A phenylalanine on one of the target's helices is the landmark of this site, an aromatic ring among leucines with acidic side chains all around. The target is a DUF7041 domain-containing protein from Pleocyemata, possibly just one domain of it, and the binder is a 122-residue nanobody. Every statement about binding here comes from a prediction, and the structures too are computed, not measured.

The target sequence: METPASYSTPFTLGRALSAAVTQVQLPPFSTIDTPTWFRQAEAQFRLKRVTNATTRADHVLSAIPDEIFPRISEWLECKGDDAIEYADLKAYLLQRFTPLPVA

The starting nanobody, numbered sequentially along its chain: QVQLQESGGGLVQAGGSLRLSCAKSGRTLRVFIMGWFRQAPGKEREFVAAILLFSGSTNYADSVKGRFTILRDKGMNTAYLQMNSLEPEDTAVYYCAAKRGYRADYDNMDFWGQGTQVTVSS

Predicted starting complex, target first:
């Protein structure tokens, strides 16, 4: 994990800043049509000029609902303290989430 | 099997500073959010600050913005709350909390410390 102190800023996550600046807002991560969700996310990244791979990964992780998060937590734990790169996270999520059968 | 141990509470005069620490025991079960809550007598527990341990992003309650700073160590085992410009209204029991999710929804923290008293005298 690198120590990018400047990336500890409030631009990256969850809570909107008091001035609704050009912060990325993603819909909750979808396991139903994951490829389309990523197309939407990447359009937001382009619109807001988010290019950093670690920052993109953080936005994706923050969009994962708590009820889905346990399904990926083992993969995240295997990364230890290493930074999560967007390309790796995207590939994992696309592979992991095939549309589920209707119960 | 996550246990949280707070330290650094105590008595301080108004205008003073304190630094709280919260150590997570064990490295076999990772958490992704650590935060601080507080409860004053006769009030509901309220959110103070949180940090996403992976990214380092922080969130603060409006009442503490600019005065309190939450920090983490690089090992993701310890979170700190630096409290500056303390006011008598900051008097409360401060609880450390942690979450295994990454979503910044602080109503569902998974693990809680026992709390540490902070008293700010006028």
């Amino acid at each position: 994990m690198e120590t990018p102190a400047s990336y500890s800023t409030p631009f990256t996550l969850g809570r909107a800043l008091s001035a609704a600046v050009t912060q990325v807002q993603l819909p909750p991560f979808s396991t139903i049509d994951t490829p389309t969700w990523f197309r939407q996310a990447e359009a937001q990244f382009r619109l807001k000029r988010v290019t950093n791979a670690t920052t993109r990964a953080d936005h994706v992780l923050s969009a994962i609902p708590d009820e889905i998060f346990p399904r990926i937590s083992e993969w995240l734990e295997c990364k230890g303290d290493d930074a999560i790169e967007y390309a790796d996270l995207k590939a994992y999520l696309l592979q992991r989430f095939t549309p589920l059968p209707v119960a | 099997q996550v246990q949280l141990q707070e330290s650094g509470g105590g008595l301080v005069q108004a205008g003073g500073s304190l630094r709280l620490s919260c150590a997570k025991s064990g490295r076999t079960l990772r958490v992704f959010i650590m935060g601080w809550f507080r409860q004053a007598p006769g009030k509901e527990r309220e959110f103070v600050a949180a940090i996403l341990l992976f990214s380092g992003s922080t969130n603060y309650a409006d009442s503490v913005k600019g005065r309190f700073t939450i920090l983490r160590d690089k090992g993701m085992n310890t979170a700190y709350l630096q409290m500056n410009s303390l006011e008598p209204e900051d008097t409360a029991v401060y609880y450390c909390a942690a979450k295994r999710g990454y979503r910044a929804d602080y109503d569902n923290m998974d693990f809680w410390g026992q709390g540490t008293q902070v008293t700010v005298s006028s």

That phenylalanine is the target's F69. At the outset, binder F32 in CDR1 lies against F69 and L76, while Y102 in CDR3 covers F69, L61 and S62. Binder K99 and R100 form salt bridges with target D66 and E77, respectively. Changes are always in the binder, and each candidate is compared with the reference, the best design so far.

The first candidate changes S to D at position 57 in CDR2 and Y to E at position 102. The serine grazes target D58, and the tyrosine hydrogen-bonds to D58 and rests against it, L61, S62 and F69. Predicted affinity falls, and no reliable pose emerges. Losing a ring and adding carboxylates near an aspartate could both hurt.

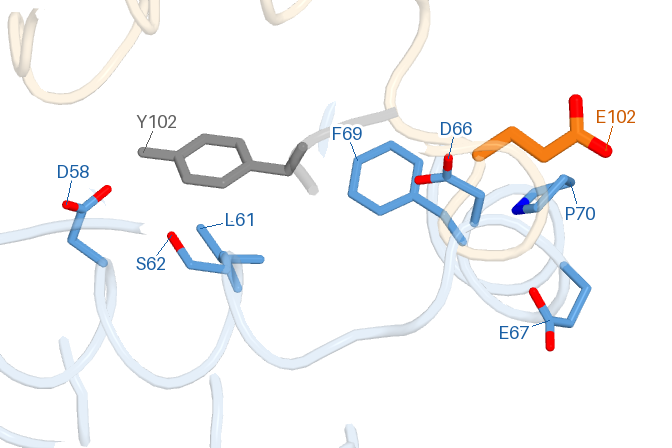
Y to E at 102, laid onto the earlier pose near target D58, L61, S62 and F69, with the old side chain gray, the new one orange and target residues blue. Dashes in these pictures mark polar contacts in a single prediction; the description keeps to bonds found in a majority of the models.

Next come R to K at position 30 in CDR1, which leans on target E77, and F to R at position 54 in CDR2, which leans on target I84. Computed binding goes up, and this becomes the reference. K30 stays against E77, while R54 hydrogen-bonds to the backbone of target L76, G80 and D82 and lies along D82, A83 and I84. The pose shifts, binder L52 meets target D58, and Y102 loses its hydrogen bond there. Arginine plausibly suits this acidic loop by donating to its carbonyls, though the two changes share the credit.

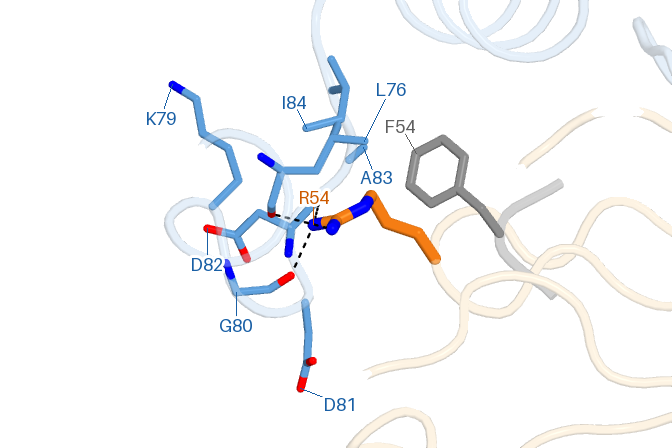
F to R at 54, beside target L76 and the loop from K79 to I84.

A candidate pairs N to R at position 59, a CDR2 residue without a steady contact, with R to Q at position 100, the salt-bridge partner of target E77. It is strongly disfavored by the calculation and cannot be placed with confidence. Glutamine has no charge to offer E77, a likely cost, although position 59 may contribute.

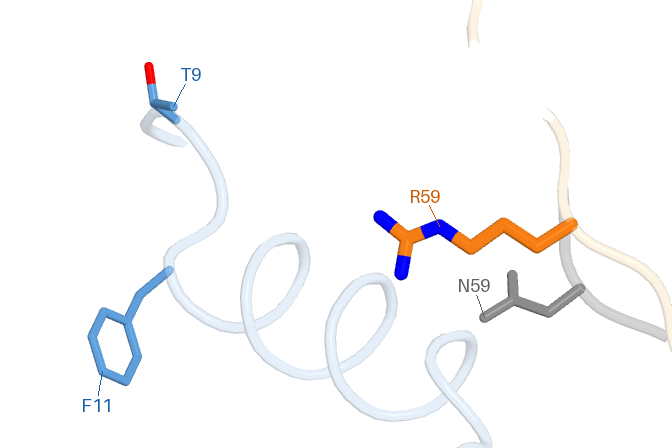
N to R at 59, with target T9 and F11.

Position 100 then goes from R to K, alongside S to L at position 55 in CDR2, whose hydroxyl hydrogen-bonds to target D58. Predicted affinity falls steeply, and the pose is uncertain. Leucine cannot make that hydrogen bond, and lysine keeps the charge without arginine's reach or geometry. Either could be responsible.

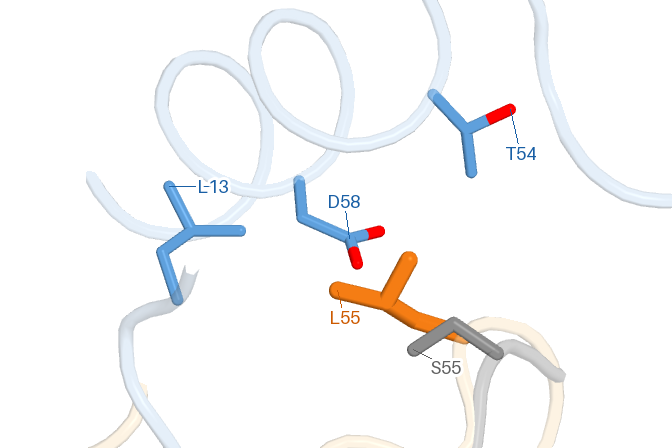
S to L at 55, laid onto the earlier pose near target L13, T54 and D58.

The following changes are A to N at position 50 in CDR2, which has no lasting contact, and G to I at position 101 in CDR3, which brushes target D66 and F69. Computed binding goes far down, with no dependable pose. A branched side chain may not fit where glycine sits so near the target, but its effect is not separated from the asparagine's.

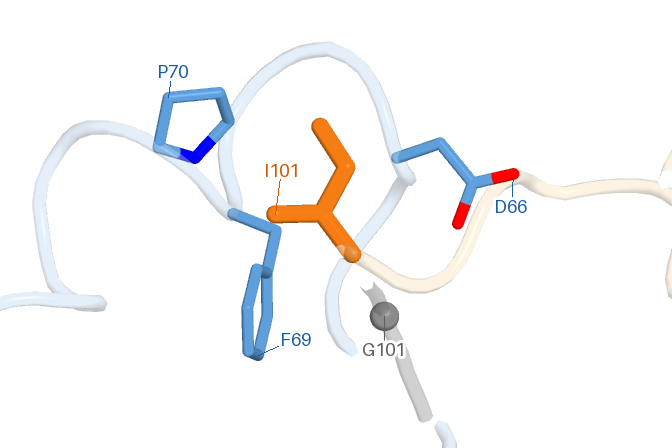
G to I at 101, laid onto the earlier pose near target D66, F69 and P70.

Another candidate has F to L at position 32, the ring against target F69 and L76, and N to K at position 59, which holds no steady contact. The calculation disfavors it heavily and settles on no convincing pose. Leucine may fill the hydrophobic patch less well, though a basic residue at 59 has now appeared in two poor candidates and is also suspect.

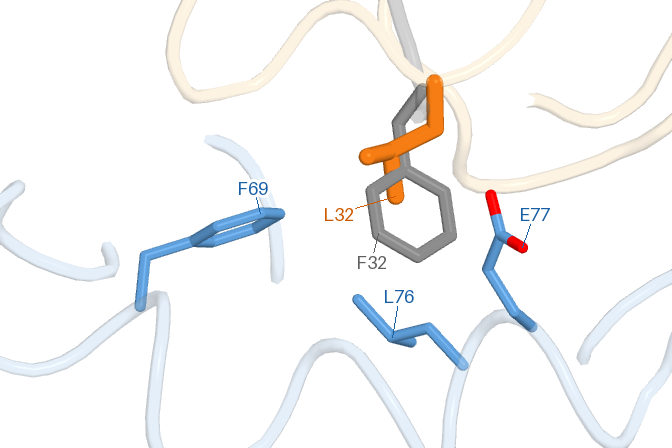
F to L at 32, with target F69, L76 and E77.

In CDR3, R to S at position 103 comes with A to R at position 104. The old arginine only skims target S62, I64, P65 and D66, and the alanine makes no steady contact. Predicted affinity rises, and both changes are carried forward. In a shifted pose, S103 hydrogen-bonds to D66 and R104 lightly touches S62. A short hydroxyl may meet D66 more easily than the long arginine does, while the loop keeps a positive charge one position along.

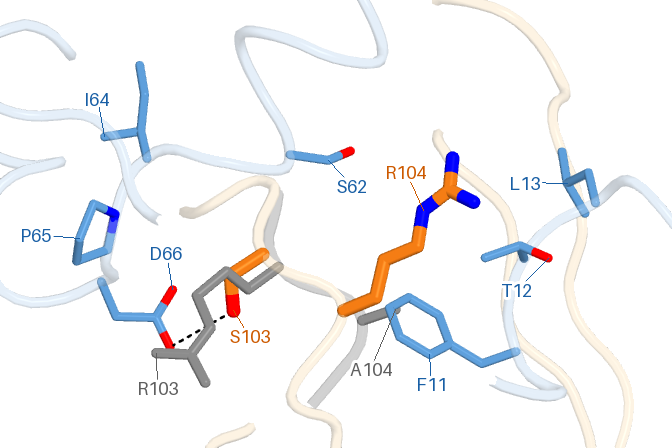
R to S at 103 and A to R at 104, with target F11 to L13, S62 and I64 to D66.

Then T to R at binder position 58, a CDR2 residue with no regular target contact, is combined with R to N at position 104, which just reaches target S62. Computed binding drops sharply. The new arginine finds no partner, N104 still grazes S62, and as the pose shifts, binder R54 loses its hydrogen bond to the backbone of target L76. Contacts at the changed positions do not explain so large a loss.

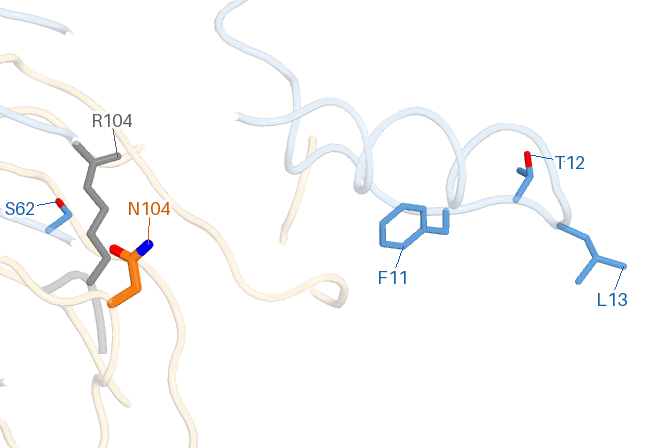
R to N at 104, with target F11, T12, L13 and S62.

R to E at position 104 is tried alone, again replacing the light touch on target S62. This is strongly disfavored by the calculation. The nanobody adopts a different pose, with E104 glancing off target Q23. Since the arginine makes so little contact, the likelier cause is electrostatic: a positive charge has turned negative opposite an acidic surface.

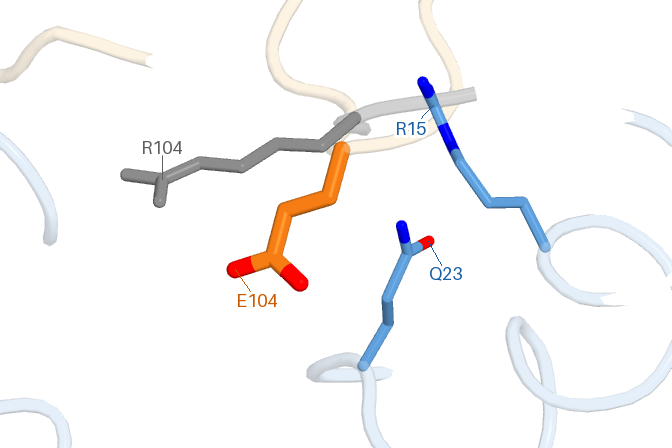
R to E at 104, with the old binder laid onto the new pose near target R15 and Q23.

G to K at position 101 puts a long, basic side chain where glycine skirts target D66 and F69. Predicted affinity falls a long way, and no trustworthy pose is found. Even a charge complementary to D66 is not tolerated, which suggests, as the isoleucine did, that this spot needs glycine's small size or backbone freedom.

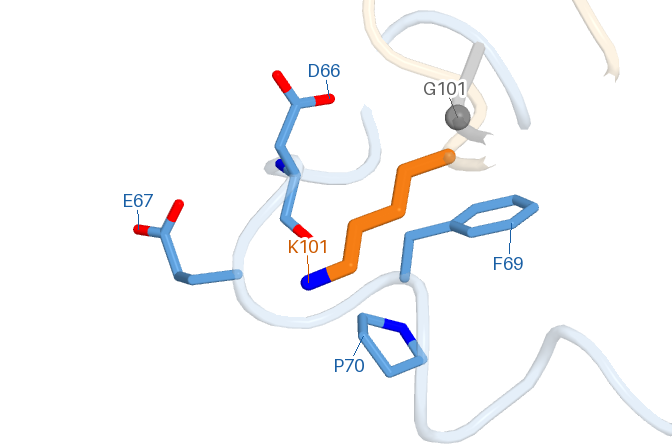
G to K at 101, laid onto the earlier pose near target D66, E67, F69 and P70.

R to N at position 54 replaces the side chain that hydrogen-bonds to the backbone of target L76, G80 and D82 and rests on I84. Computed binding is essentially unchanged, and the reference keeps its arginine. In a shifted pose, N54 contacts target T54 and I84 and hydrogen-bonds to D58 and the I84 backbone. Binder K30 gains hydrogen bonds with target E77 and G80, and S55 meets target T54, but K99 loses its salt bridge to D66 and R100 a hydrogen bond to S73. One polar network appears to substitute for another.

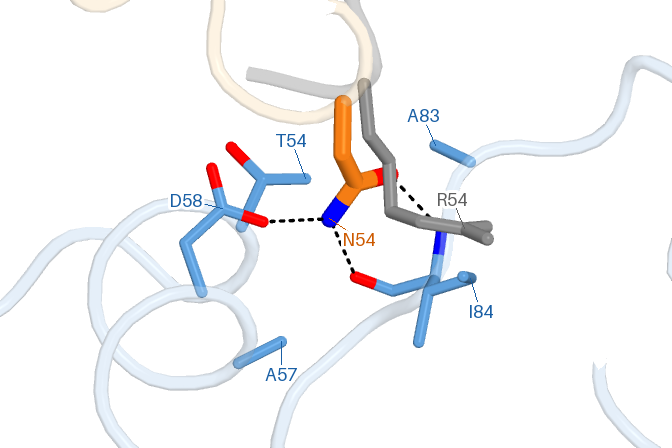
R to N at 54, with the old binder laid onto the new pose near target T54, D58 and I84.

The next candidate carries G to D at position 101, close to target D66 and F69, and Y to I at position 102. In the reference, that tyrosine covers target L61, F69 and L76 and makes a backbone hydrogen bond with S62. Predicted affinity plunges. The pose is different, with D101 grazing S62 and I102 against D58. Crowding or repulsion at 101 and the missing ring at 102 could each dislodge the loop.

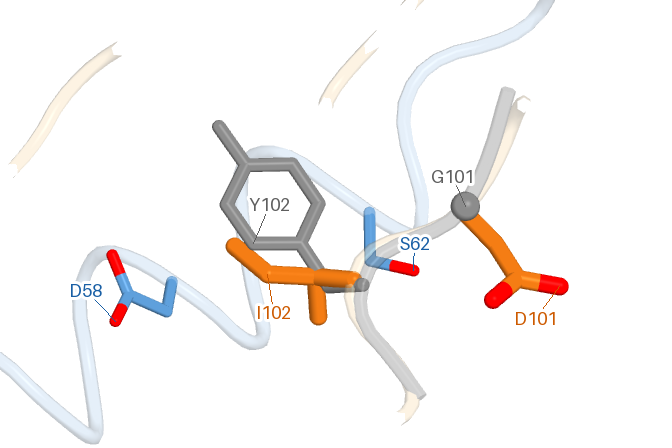
Y to I at 102 and G to D at 101, with the old binder laid onto the new pose near target D58 and S62.

D to N at position 110 alters a CDR3 residue with no steady target contact. The calculation favors it, making it the new reference. N110 has no steady contact either, but the pose shifts so that binder N108 hydrogen-bonds to target D66 and R54 lies against A83. The effect is presumably indirect, through less negative charge or an adjusted loop shape.

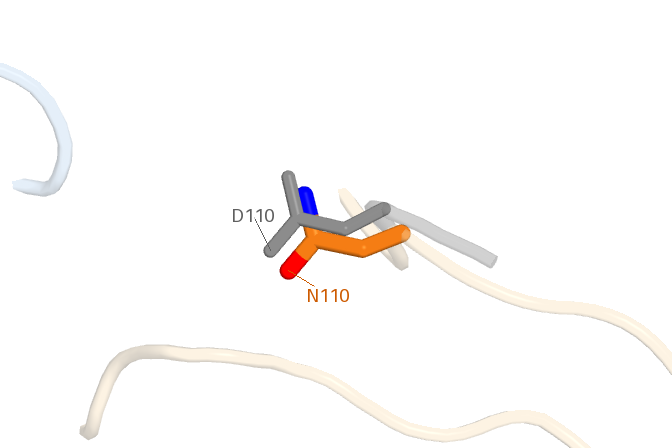
D to N at 110, with no target residue near enough to be drawn.

S to D at position 57 returns by itself, replacing the serine that brushes target D58. Computed binding goes down steeply. D57 makes no steady contact, and in the shifted pose binder L52 leaves D58, while R54 loses its backbone hydrogen bond to L76 and its contact with D82. Repulsion from D58 probably displaces CDR2. This change might therefore account for the first candidate's loss without any help from position 102.

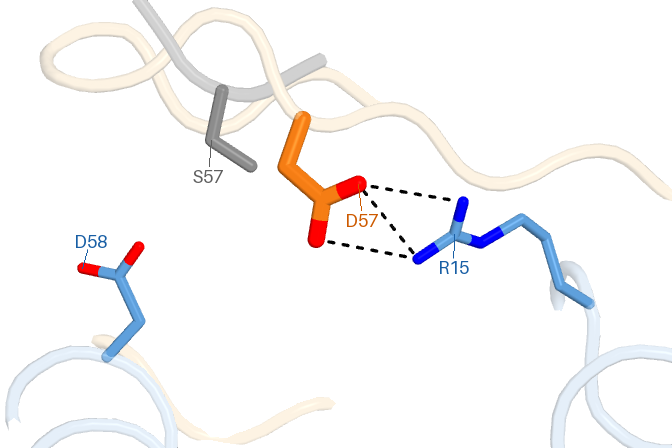
S to D at 57, with target R15 and D58.

D to N at position 105 neutralizes a CDR3 carboxylate that sits close to the like charge of target D66. Predicted affinity falls. N105 only grazes D66, binder L52 parts from D58, and R54 no longer lies against D82 and A83. Relieving the apparent repulsion does not pay, perhaps because the aspartate helps shape CDR3; its target contacts give no explanation.

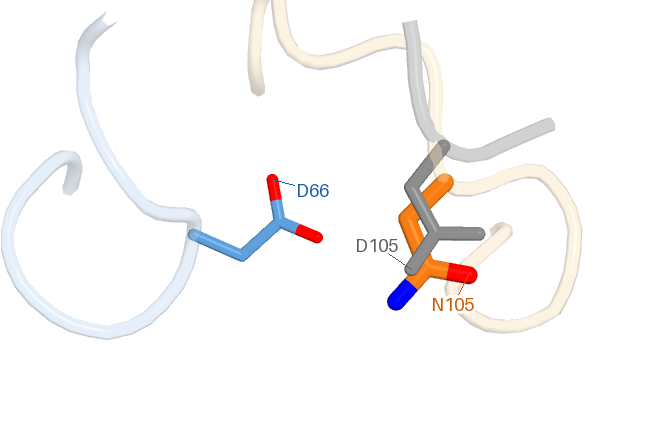
D to N at 105, with target D66.

Y to T at position 102, the ring over target L61, F69 and L76, is joined by N to V at position 108, the amide bonded to target D66. The pair is heavily disfavored by the calculation. The binder takes a different pose, with T102 hydrogen-bonded to the backbone of target D82 and V108 against D58 and H59. Giving up both an aromatic contact and a polar one probably leaves CDR3 poorly anchored.

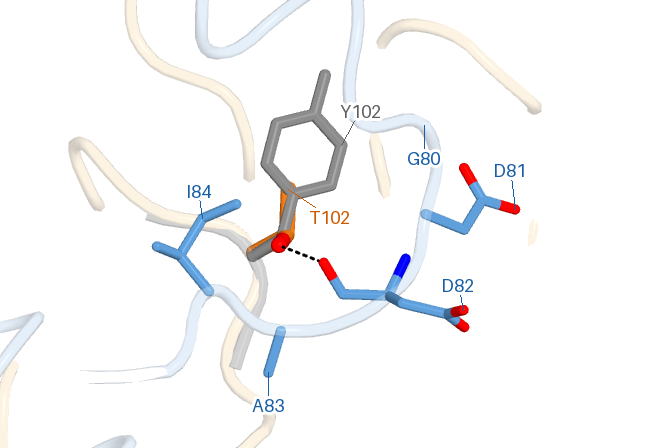
Y to T at 102, with the old binder laid onto the new pose near target G80 to I84.

R to L at position 54 is combined with R to N at position 104. The first arginine hydrogen-bonds to the backbone of target L76 and G80 and lies along D82 to I84; the second just touches S62. Computed binding goes down. L54 contacts only L76, N104 still skims S62, and binder K30 loses a salt bridge with target D81, although Y102 and S103 gain hydrogen bonds with D58 and D66, respectively. Leucine cannot bond to the loop's backbone as arginine and asparagine do, but the lost charge at 104 may matter too.

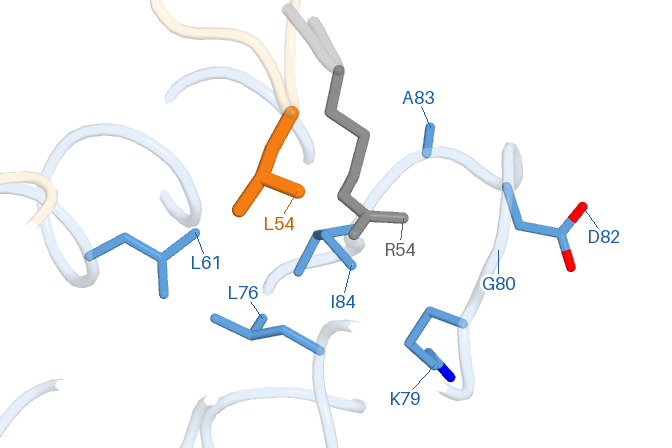
R to L at 54, with target L61, L76 and loop residues from K79 to I84.

The best design overall is the reference carrying R to K at 30, F to R at 54, R to S at 103, A to R at 104 and D to N at 110. Its predicted affinity is far above the start's, and its interface is modelled with confidence.

Its sequence: QVQLQESGGGLVQAGGSLRLSCAKSGRTLKVFIMGWFRQAPGKEREFVAAILLRSGSTNYADSVKGRFTILRDKGMNTAYLQMNSLEPEDTAVYYCAAKRGYSRDYDNMNFWGQGTQVTVSS

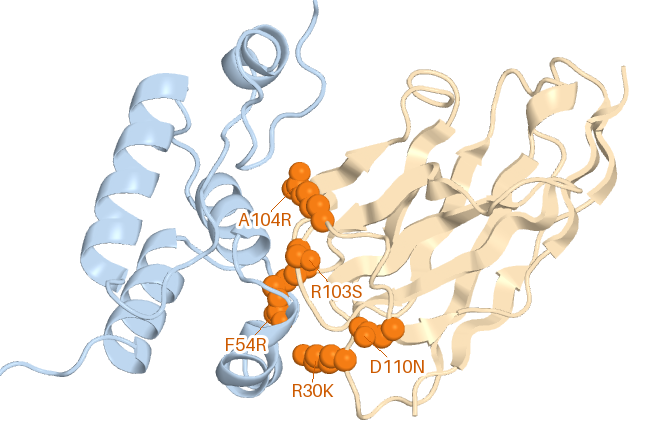
The final complex, target pale blue and binder pale orange, with side chains that differ from the start as orange spheres.

For this target, the predictions favor an aromatic center ringed by positive charges and hydrogen-bond donors. Binder F32 and Y102 cover the target's F69 and L76, with Y102 extending to L61, although neither ring was changed in isolation. Around them, binder K99, S103 and N108 engage target D66, R100 pairs with E77, and K30 reaches E77, K79 and D81. Binder S55 and L52 meet target D58, and framework M76 rests against D81. Position 54 does best with a polar side chain able to bond to the backbone of the target's G80 to I84 loop, arginine and asparagine faring about equally.

The calculation also prefers glycine at 101, aspartate at 105 and asparagine at 110. It argues against acids at 57 or 104 and against a side chain at 101, even a basic one. Charge alone is an unreliable guide, since neutralizing an aspartate raises computed binding at 110 and lowers it at 105.